The target is the inclusion body protein from Burkholderia.

Target sequence: MAEPNQPADEPARCSDVLVIADVATLLDAYPDASLDPDAPTPVGGKYLYVMYGGVEQALGRNDSRIVAPLSPGDALHLHESALSLYGEKRVLFYRMTPADMGIVGPIELHTRESTVVVPNPDDPMQPRAQDLTEHFWRVPLAAVGSTDCEADFMIADRTCAPLAYFTWQVRIEVLGDTSPA

Starting nanobody, numbered sequentially rather than by an antibody scheme: DVQLVESGGGSVQAGGSLRLSCAASGKTLSNLKVGWFRQAPGKEREGVAAGYPSIDSTYYADSVKGRFTVSLDNAENTVYLQMNSLKPEDTALYYCAATLRRGGDYLAPDYYDYWGQGTQVTVSS

The predicted pose of the binder on its target:
Amino acid sequence: MAEPNQPADEPARCSDVLVIADVATLLDAYPDASLDPDAPTPVGGKYLYVMYGGVEQALGRNDSRIVAPLSPGDALHLHESALSLYGEKRVLFYRMTPADMGIVGPIELHTRESTVVVPNPDDPMQPRAQDLTEHFWRVPLAAVGSTDCEADFMIADRTCAPLAYFTWQVRIEVLGDTSPA
Amino acid sequence: DVQLVESGGGSVQAGGSLRLSCAASGKTLSNLKVGWFRQAPGKEREGVAAGYPSIDSTYYADSVKGRFTVSLDNAENTVYLQMNSLKPEDTALYYCAATLRRGGDYLAPDYYDYWGQGTQVTVSS
């Protein structure tokens, strides 16, 4: 029998954040983007949109900010996705480095095996299950405050060949328990 | 390996303007974190402006905010510091610096690997 809930040992909360990159516009704007993962090309925030789960943050923004109304000890789970017409290219974070490790701890890639629902082309009203590996980047929140973060990502095609390396300068704001009434 | 050469320093009267240049060889500045630092006599080196000028993402020290502007010329691989409304307290030896290191305080000199020789700026009353 599992221990379902202990007040003093409540698990850390996490919130999901989706980062959507406009890959086609990015590649058109940066035809000479870096092919060196250690020297990625800096990119402005207008190509990346941040979406939050929750009613108070329904509208996506491209202002290079990630806002966490969460307490120290909690975490964000970042998910990256490409806005791509045919889905041929993917966006993958490969390194995320906070400027102030006292605000946001080490950011790491996490994977898990999952069963997800997928469309059934023979009957779209009867979706089916598929096993796959999911991933997210875990952003541990260490203190209330703000820090810049260098979020390095690649654009890769289905051959796993990197087409470009970029760095996105994003500000992570940890608000703490100042949630609005 | 990056080599940085500053130029454009000189003497001006208070309220005047100067533009410093930092020409780079070895690596393109557009992919680097680049900063301007200064050191007045008897003081420690301090950050003036730093970040990614290729995307206009630059932090400025409070003492220069609104007066100084960083820009980049990709074709010449040169970063500029436009200094307006100069004050006597801006008198210092100005350095250009660059790094590939990730993270850290952009205005902290300890995070920068490559440094120029410096160019003197003197602002008279």

The structures here are modeled, so every effect on binding is a prediction, not a measurement.

## Mutant 1: N31S and G103L

The nanobody's Asn31 hydrogen-bonds to target Thr41, and its Gly103 backbone to target Glu150. What happens with N31S and G103L?

Result: The mutant scores far below the start, which remains the working design. No reliable binding pose emerges. Either hydrogen bond may have been disturbed.

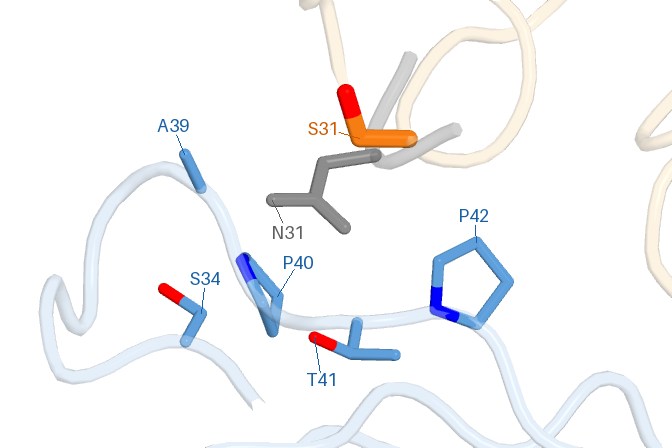
N31S near target Ser34 and Ala39 through Pro42, with the old side chain gray, the new one orange and target residues blue. The close-ups each come from a single predicted structure, whose polar contacts are dashed; a bond that most other predictions lack is treated as absent in the text.

## Mutant 2: S30Y and G103Y

Binder Ser30 only grazes target Pro42, while Gly103 bonds to target Glu150 through its backbone. Is there room for S30Y and G103Y?

Result: The pair is expected to reduce affinity and is dropped. The binder's Tyr30 rests against the target's Tyr30 and Thr41. Tyr103 covers target Thr97 through Ala99 and Asp148 through Glu150, and hydrogen-bonds to Gln169. The added contact may not repay the lost backbone bond.

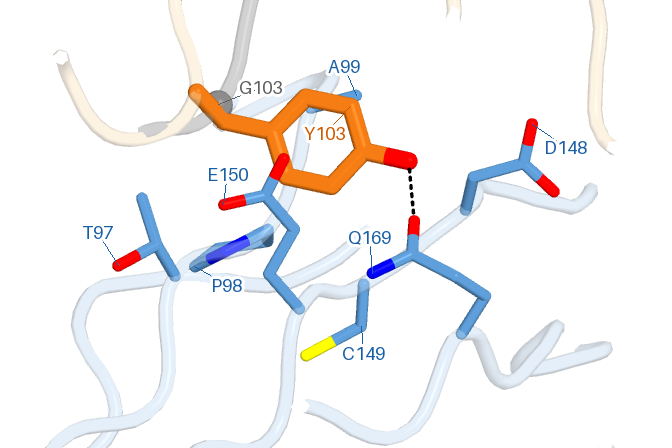
G103Y with target Thr97 through Ala99, Asp148 through Glu150, and Gln169.

## Mutant 3: S30N and G104A

Binder Ser30 brushes target Pro42, and Gly104 brushes target Pro98 and Ala99. Do S30N and G104A make a difference?

Result: The swaps are predicted to be tolerated, scoring about level with the working design, and are not kept. Both positions stay peripheral, with Ala104 also just reaching target Asp148, which may be why little changes.

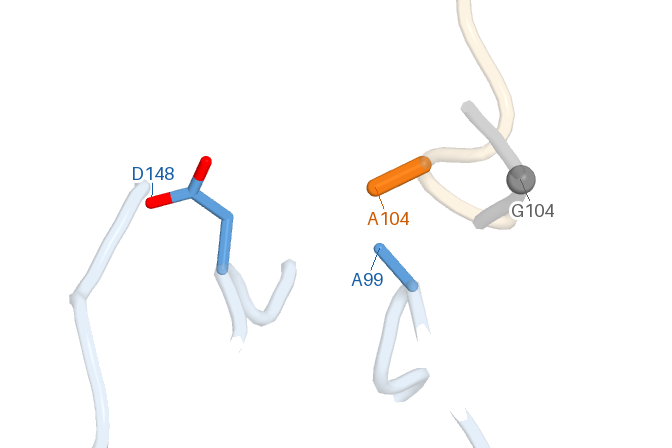
G104A beside target Ala99 and Asp148.

## Mutant 4: T28P and L100K

Binder Thr28 has no lasting contact with the target, and Leu100, in CDR3, leans on target Ala39. How do T28P and L100K fare?

Result: This mutant comes out ahead in the prediction and becomes the working design. Lys100 forms a salt bridge with target Asp36 and lies against Asp38 and Ala39. Lysine plausibly suits this acidic loop, offering both a hydrocarbon stem and a positive tip. Pro28 makes no steady contact, though it could contribute by stiffening CDR1.

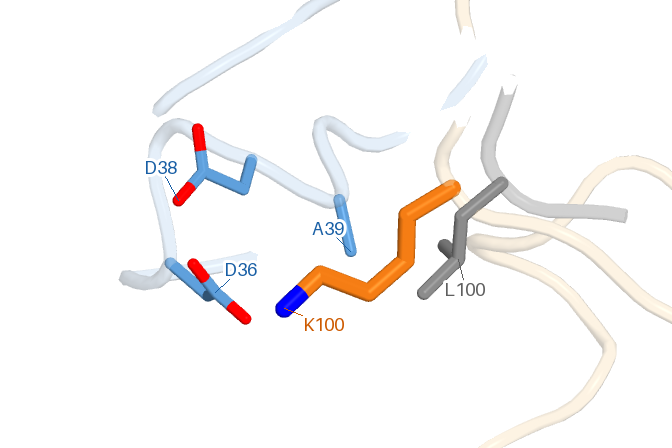
L100K with target Asp36, Asp38 and Ala39.

## Mutant 5: Y52A and K100R

Binder Tyr52 sits against target Pro42 and Gln169 and hydrogen-bonds to Glu150, while Lys100 pairs with target Asp36. What do Y52A and K100R do?

Result: They are predicted to be very damaging and are discarded. The model cannot place the nanobody with confidence. Since arginine preserves the positive charge, losing the tyrosine ring is the likelier cause.

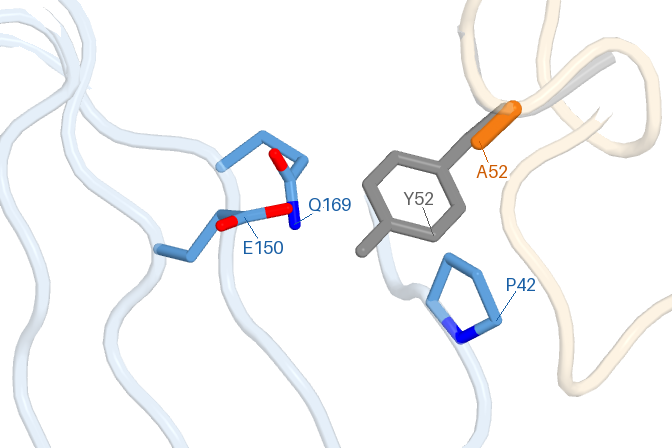
Y52A, laid onto the earlier design's pose, with target Pro42, Glu150 and Gln169.

## Mutant 6: S54G and G103S

Binder Ser54 skims target Pro42, and the Gly103 backbone holds target Glu150. Can they trade residues through S54G and G103S?

Result: The mutant falls far behind in the prediction, without a convincing pose, and is set aside. Glycine can adopt backbone angles that other residues resist, and the bond from position 103 may depend on that freedom. S54G could also unsettle CDR2.

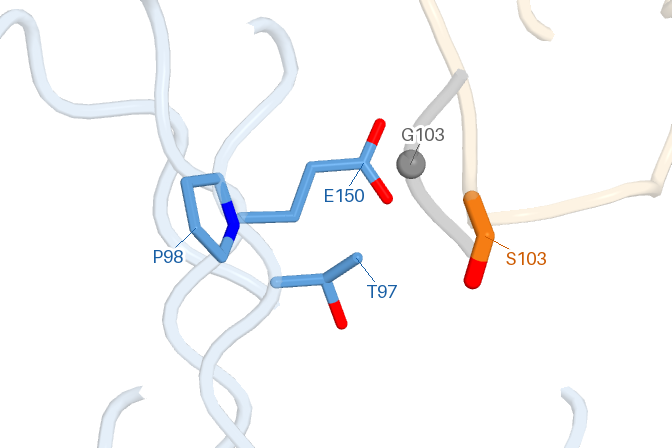
G103S with target Thr97, Pro98 and Glu150.

## Mutant 7: Y52F and I55F

Binder Tyr52 contacts target Pro42, Glu150 and Gln169, and Ile55 nestles against target Pro42, Val43 and Gln169. What about two phenylalanines, Y52F and I55F?

Result: Predicted binding is much weaker, so the working design stands. No dependable pose is found. Phe52 lacks the hydrogen-bonding hydroxyl, and Phe55 may be too bulky for its patch, but the two effects cannot be separated.

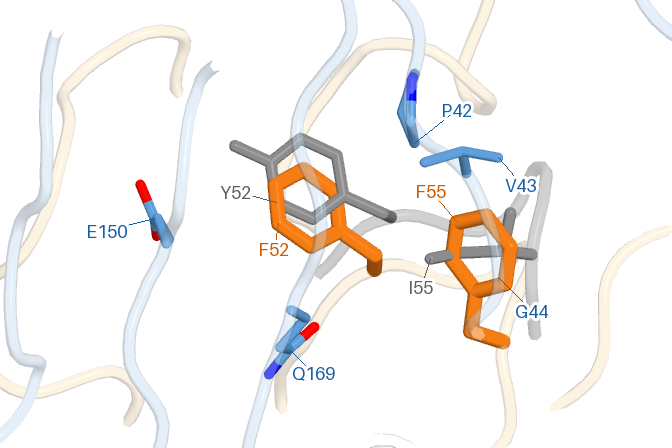
I55F and Y52F with target Pro42, Val43, Gly44, Glu150 and Gln169.

## Mutant 8: K100P and R102K

Binder Lys100 pairs with target Asp36. Arg102 forms salt bridges with target Glu150 and Asp152, hydrogen-bonds to Thr167, and lies along Pro40, Arg95 and Thr97. How does the interface take K100P and R102K?

Result: The swaps are expected to reduce affinity sharply and are rejected. The bound arrangement becomes uncertain. Proline removes a charge and constrains the loop, while lysine probably cannot reach several partners as arginine's broad guanidinium group does.

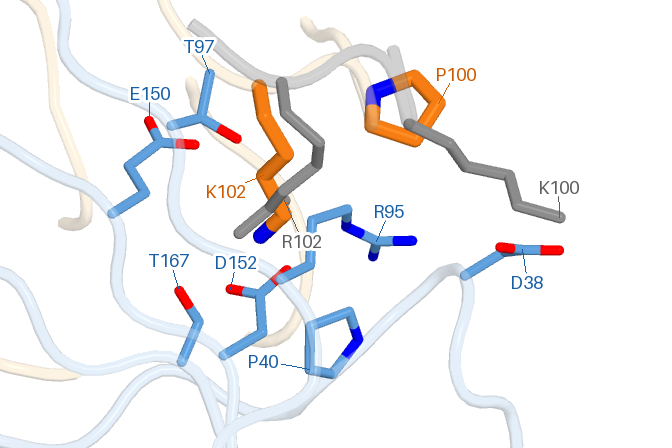
R102K and K100P with target Asp38, Pro40, Arg95, Thr97, Glu150, Asp152 and Thr167.

## Mutant 9: Y59K and G104N

Binder Tyr59 hydrogen-bonds to target Asp148, and Gly104 lightly touches target Pro98 and Ala99. Where do Y59K and G104N lead?

Result: The mutant is predicted to bind more tightly, and both swaps join the working design. Lys59 makes a salt bridge with target Asp148, while Asn104 has no stable contact. Binder Tyr52 gains packing against target Thr167 but loses its hydrogen bond to Glu150. The new charge pair is the likeliest explanation, though Asn104 might help shape CDR3.

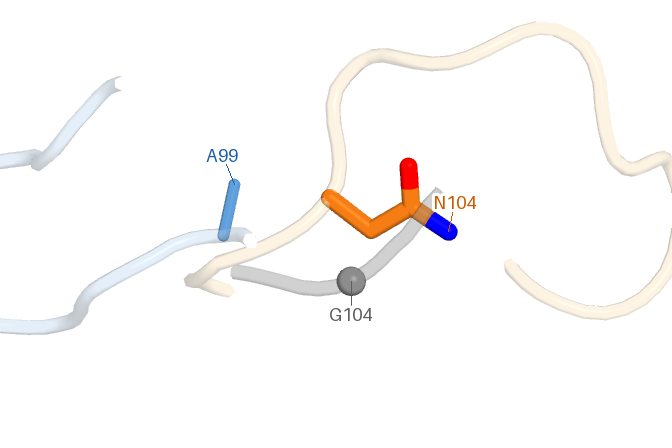
G104N near target Ala99.

## Mutant 10: N31D and R102L

Binder Asn31 hydrogen-bonds to target Thr41, and Arg102 bridges target Glu150 and Asp152. What follows from N31D and R102L?

Result: The mutant scores far below the working design and is dropped, with no trustworthy pose. Leucine cannot form arginine's salt bridges, and Asp31 adds negative charge facing an already acidic surface. Either could be costly.

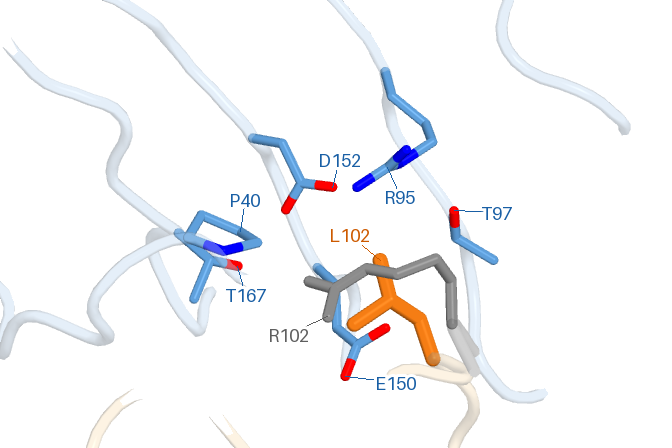
R102L, laid onto the earlier design's pose, with target Pro40, Arg95, Thr97, Glu150, Asp152 and Thr167.

## Mutant 11: S57D and T58V

Neither Ser57 nor Thr58, in the binder's CDR2, touches the target consistently. Do S57D and T58V matter?

Result: Together they are expected to enhance affinity, and both are carried forward. Asp57 just reaches target Gln169, Val58 makes no steady contact, and binder Ile55 loses its packing against Gln169. These contacts do not explain the gain.

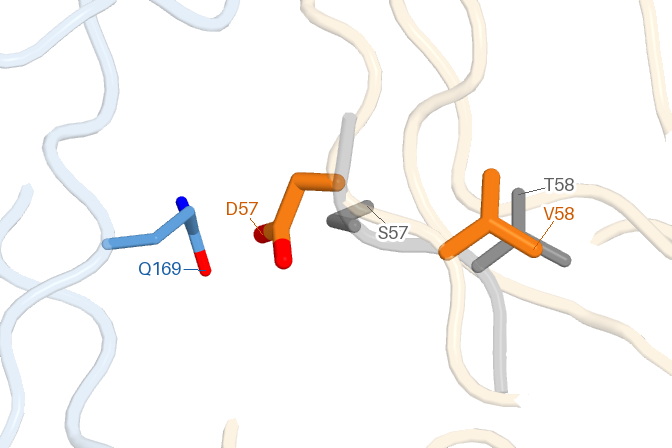
S57D and T58V with target Gln169.

## Mutant 12: R102H and G103L

Binder Arg102 pairs with target Glu150 and Asp152, and the neighboring Gly103 backbone also bonds to Glu150. How do R102H and G103L compare?

Result: They come out far behind in the prediction, and neither is kept. No clear binding pose appears. Histidine is shorter than arginine and mostly neutral, and leucine may distort the backbone, so both holds on target Glu150 are probably at risk.

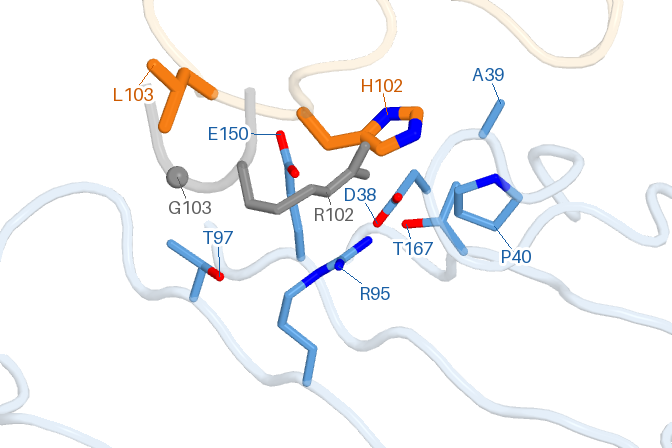
R102H and G103L with target Asp38 through Pro40, Arg95, Thr97, Glu150 and Thr167.

## Mutant 13: K100Y and Y106H

Binder Lys100 engages target Asp36, Asp38 and Ala39, while Tyr106 hydrogen-bonds to target Gln169. What is the effect of K100Y and Y106H?

Result: The mutant is predicted to bind more weakly, leaving the working design unchanged. Tyr100 retains only the contact with target Ala39, and His106 merely grazes target Glu150. Losing both the salt bridge and the hydrogen bond is a likely reason.

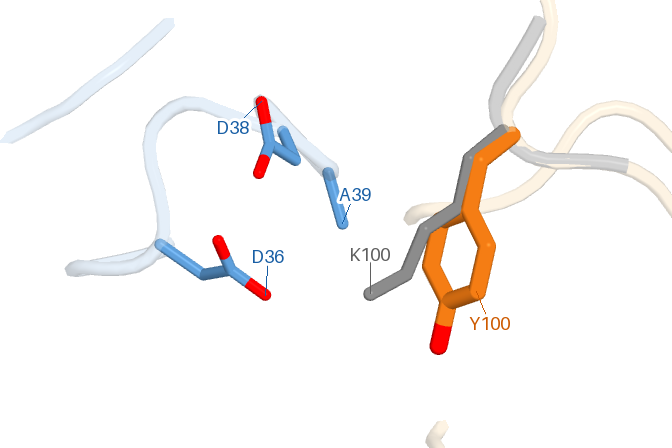
K100Y with target Asp36, Asp38 and Ala39.

## Mutant 14: K59H and Y106S

Binder Lys59 pairs with target Asp148, and Tyr106 bonds to target Gln169. What changes with K59H and Y106S?

Result: This pair scores below the working design and is not adopted. His59 hardly reaches target Asp148, and Ser106 has no lasting contact. Both side chains are probably too short to keep the earlier bonds, and histidine also gives up most of the charge.

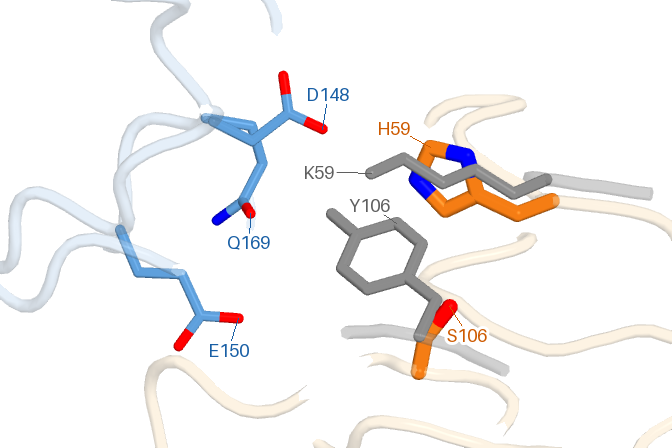
Y106S and K59H with target Asp148, Glu150 and Gln169.

## Mutant 15: S30D and D57L

Binder Ser30 makes glancing contact with target Pro42, as Asp57 does with target Gln169. How do S30D and D57L turn out?

Result: The swaps are predicted to be strongly damaging and are left out. Leu57 now rests against target Gln169, and Asp30 still only brushes target Pro42, so the contacts do not account for the drop. Repulsion between Asp30 and the target's acidic loop is one possibility.

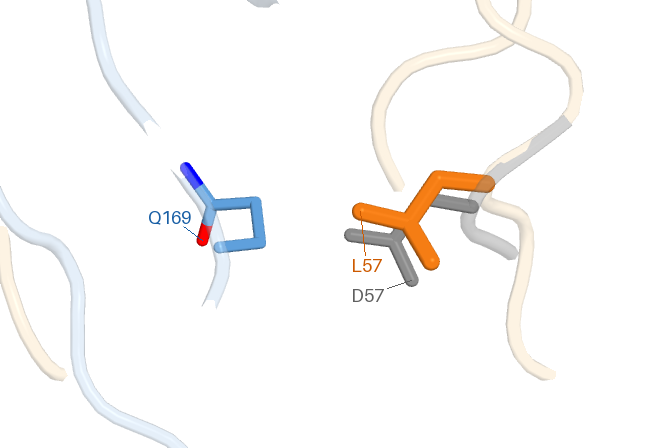
D57L beside target Gln169.

## The resulting design

The best design overall is mutant 11, which carries T28P, S57D, T58V, Y59K, L100K and G104N. It scores far above the start, and its interface is predicted with moderate confidence.

Final sequence: DVQLVESGGGSVQAGGSLRLSCAASGKPLSNLKVGWFRQAPGKEREGVAAGYPSIDDVKYADSVKGRFTVSLDNAENTVYLQMNSLKPEDTALYYCAATKRRGNDYLAPDYYDYWGQGTQVTVSS

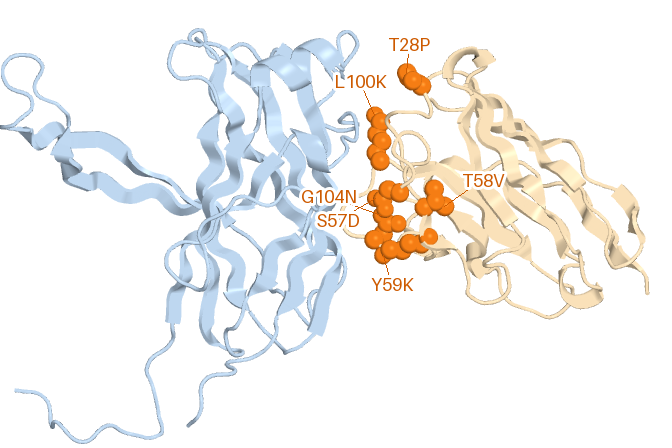
The whole final complex, with the target pale blue, the binder pale orange and side chains that differ from the start as orange spheres.

## What this target wants

The predictions favor long, positive side chains that meet the target's acidic residues. On the binder, Arg102 pairs with target Glu150 and Asp152, Lys33 with Glu150, Lys59 with Asp148, and Lys100 with Asp36. Position 33 is never varied, so its role rests on the modeled contact alone.

Around these charges, the predictions favor binder Gly103 for its backbone bond to target Glu150, Tyr52 and Ile55 for aromatic and aliphatic packing around target Pro42, and Asn31 and Tyr106 for hydrogen bonds to target Thr41 and Gln169, respectively.

They argue against replacing binder Arg102, Gly103 or Tyr52, shortening Tyr106, removing the charge at 59 or 100, and adding aspartate at 30 or 31. Negative charge is not unwelcome everywhere, since Asp57 is part of a predicted gain, and extra contact alone is no guarantee of improvement. Every swap here comes with a partner, so each single-position preference remains an inference.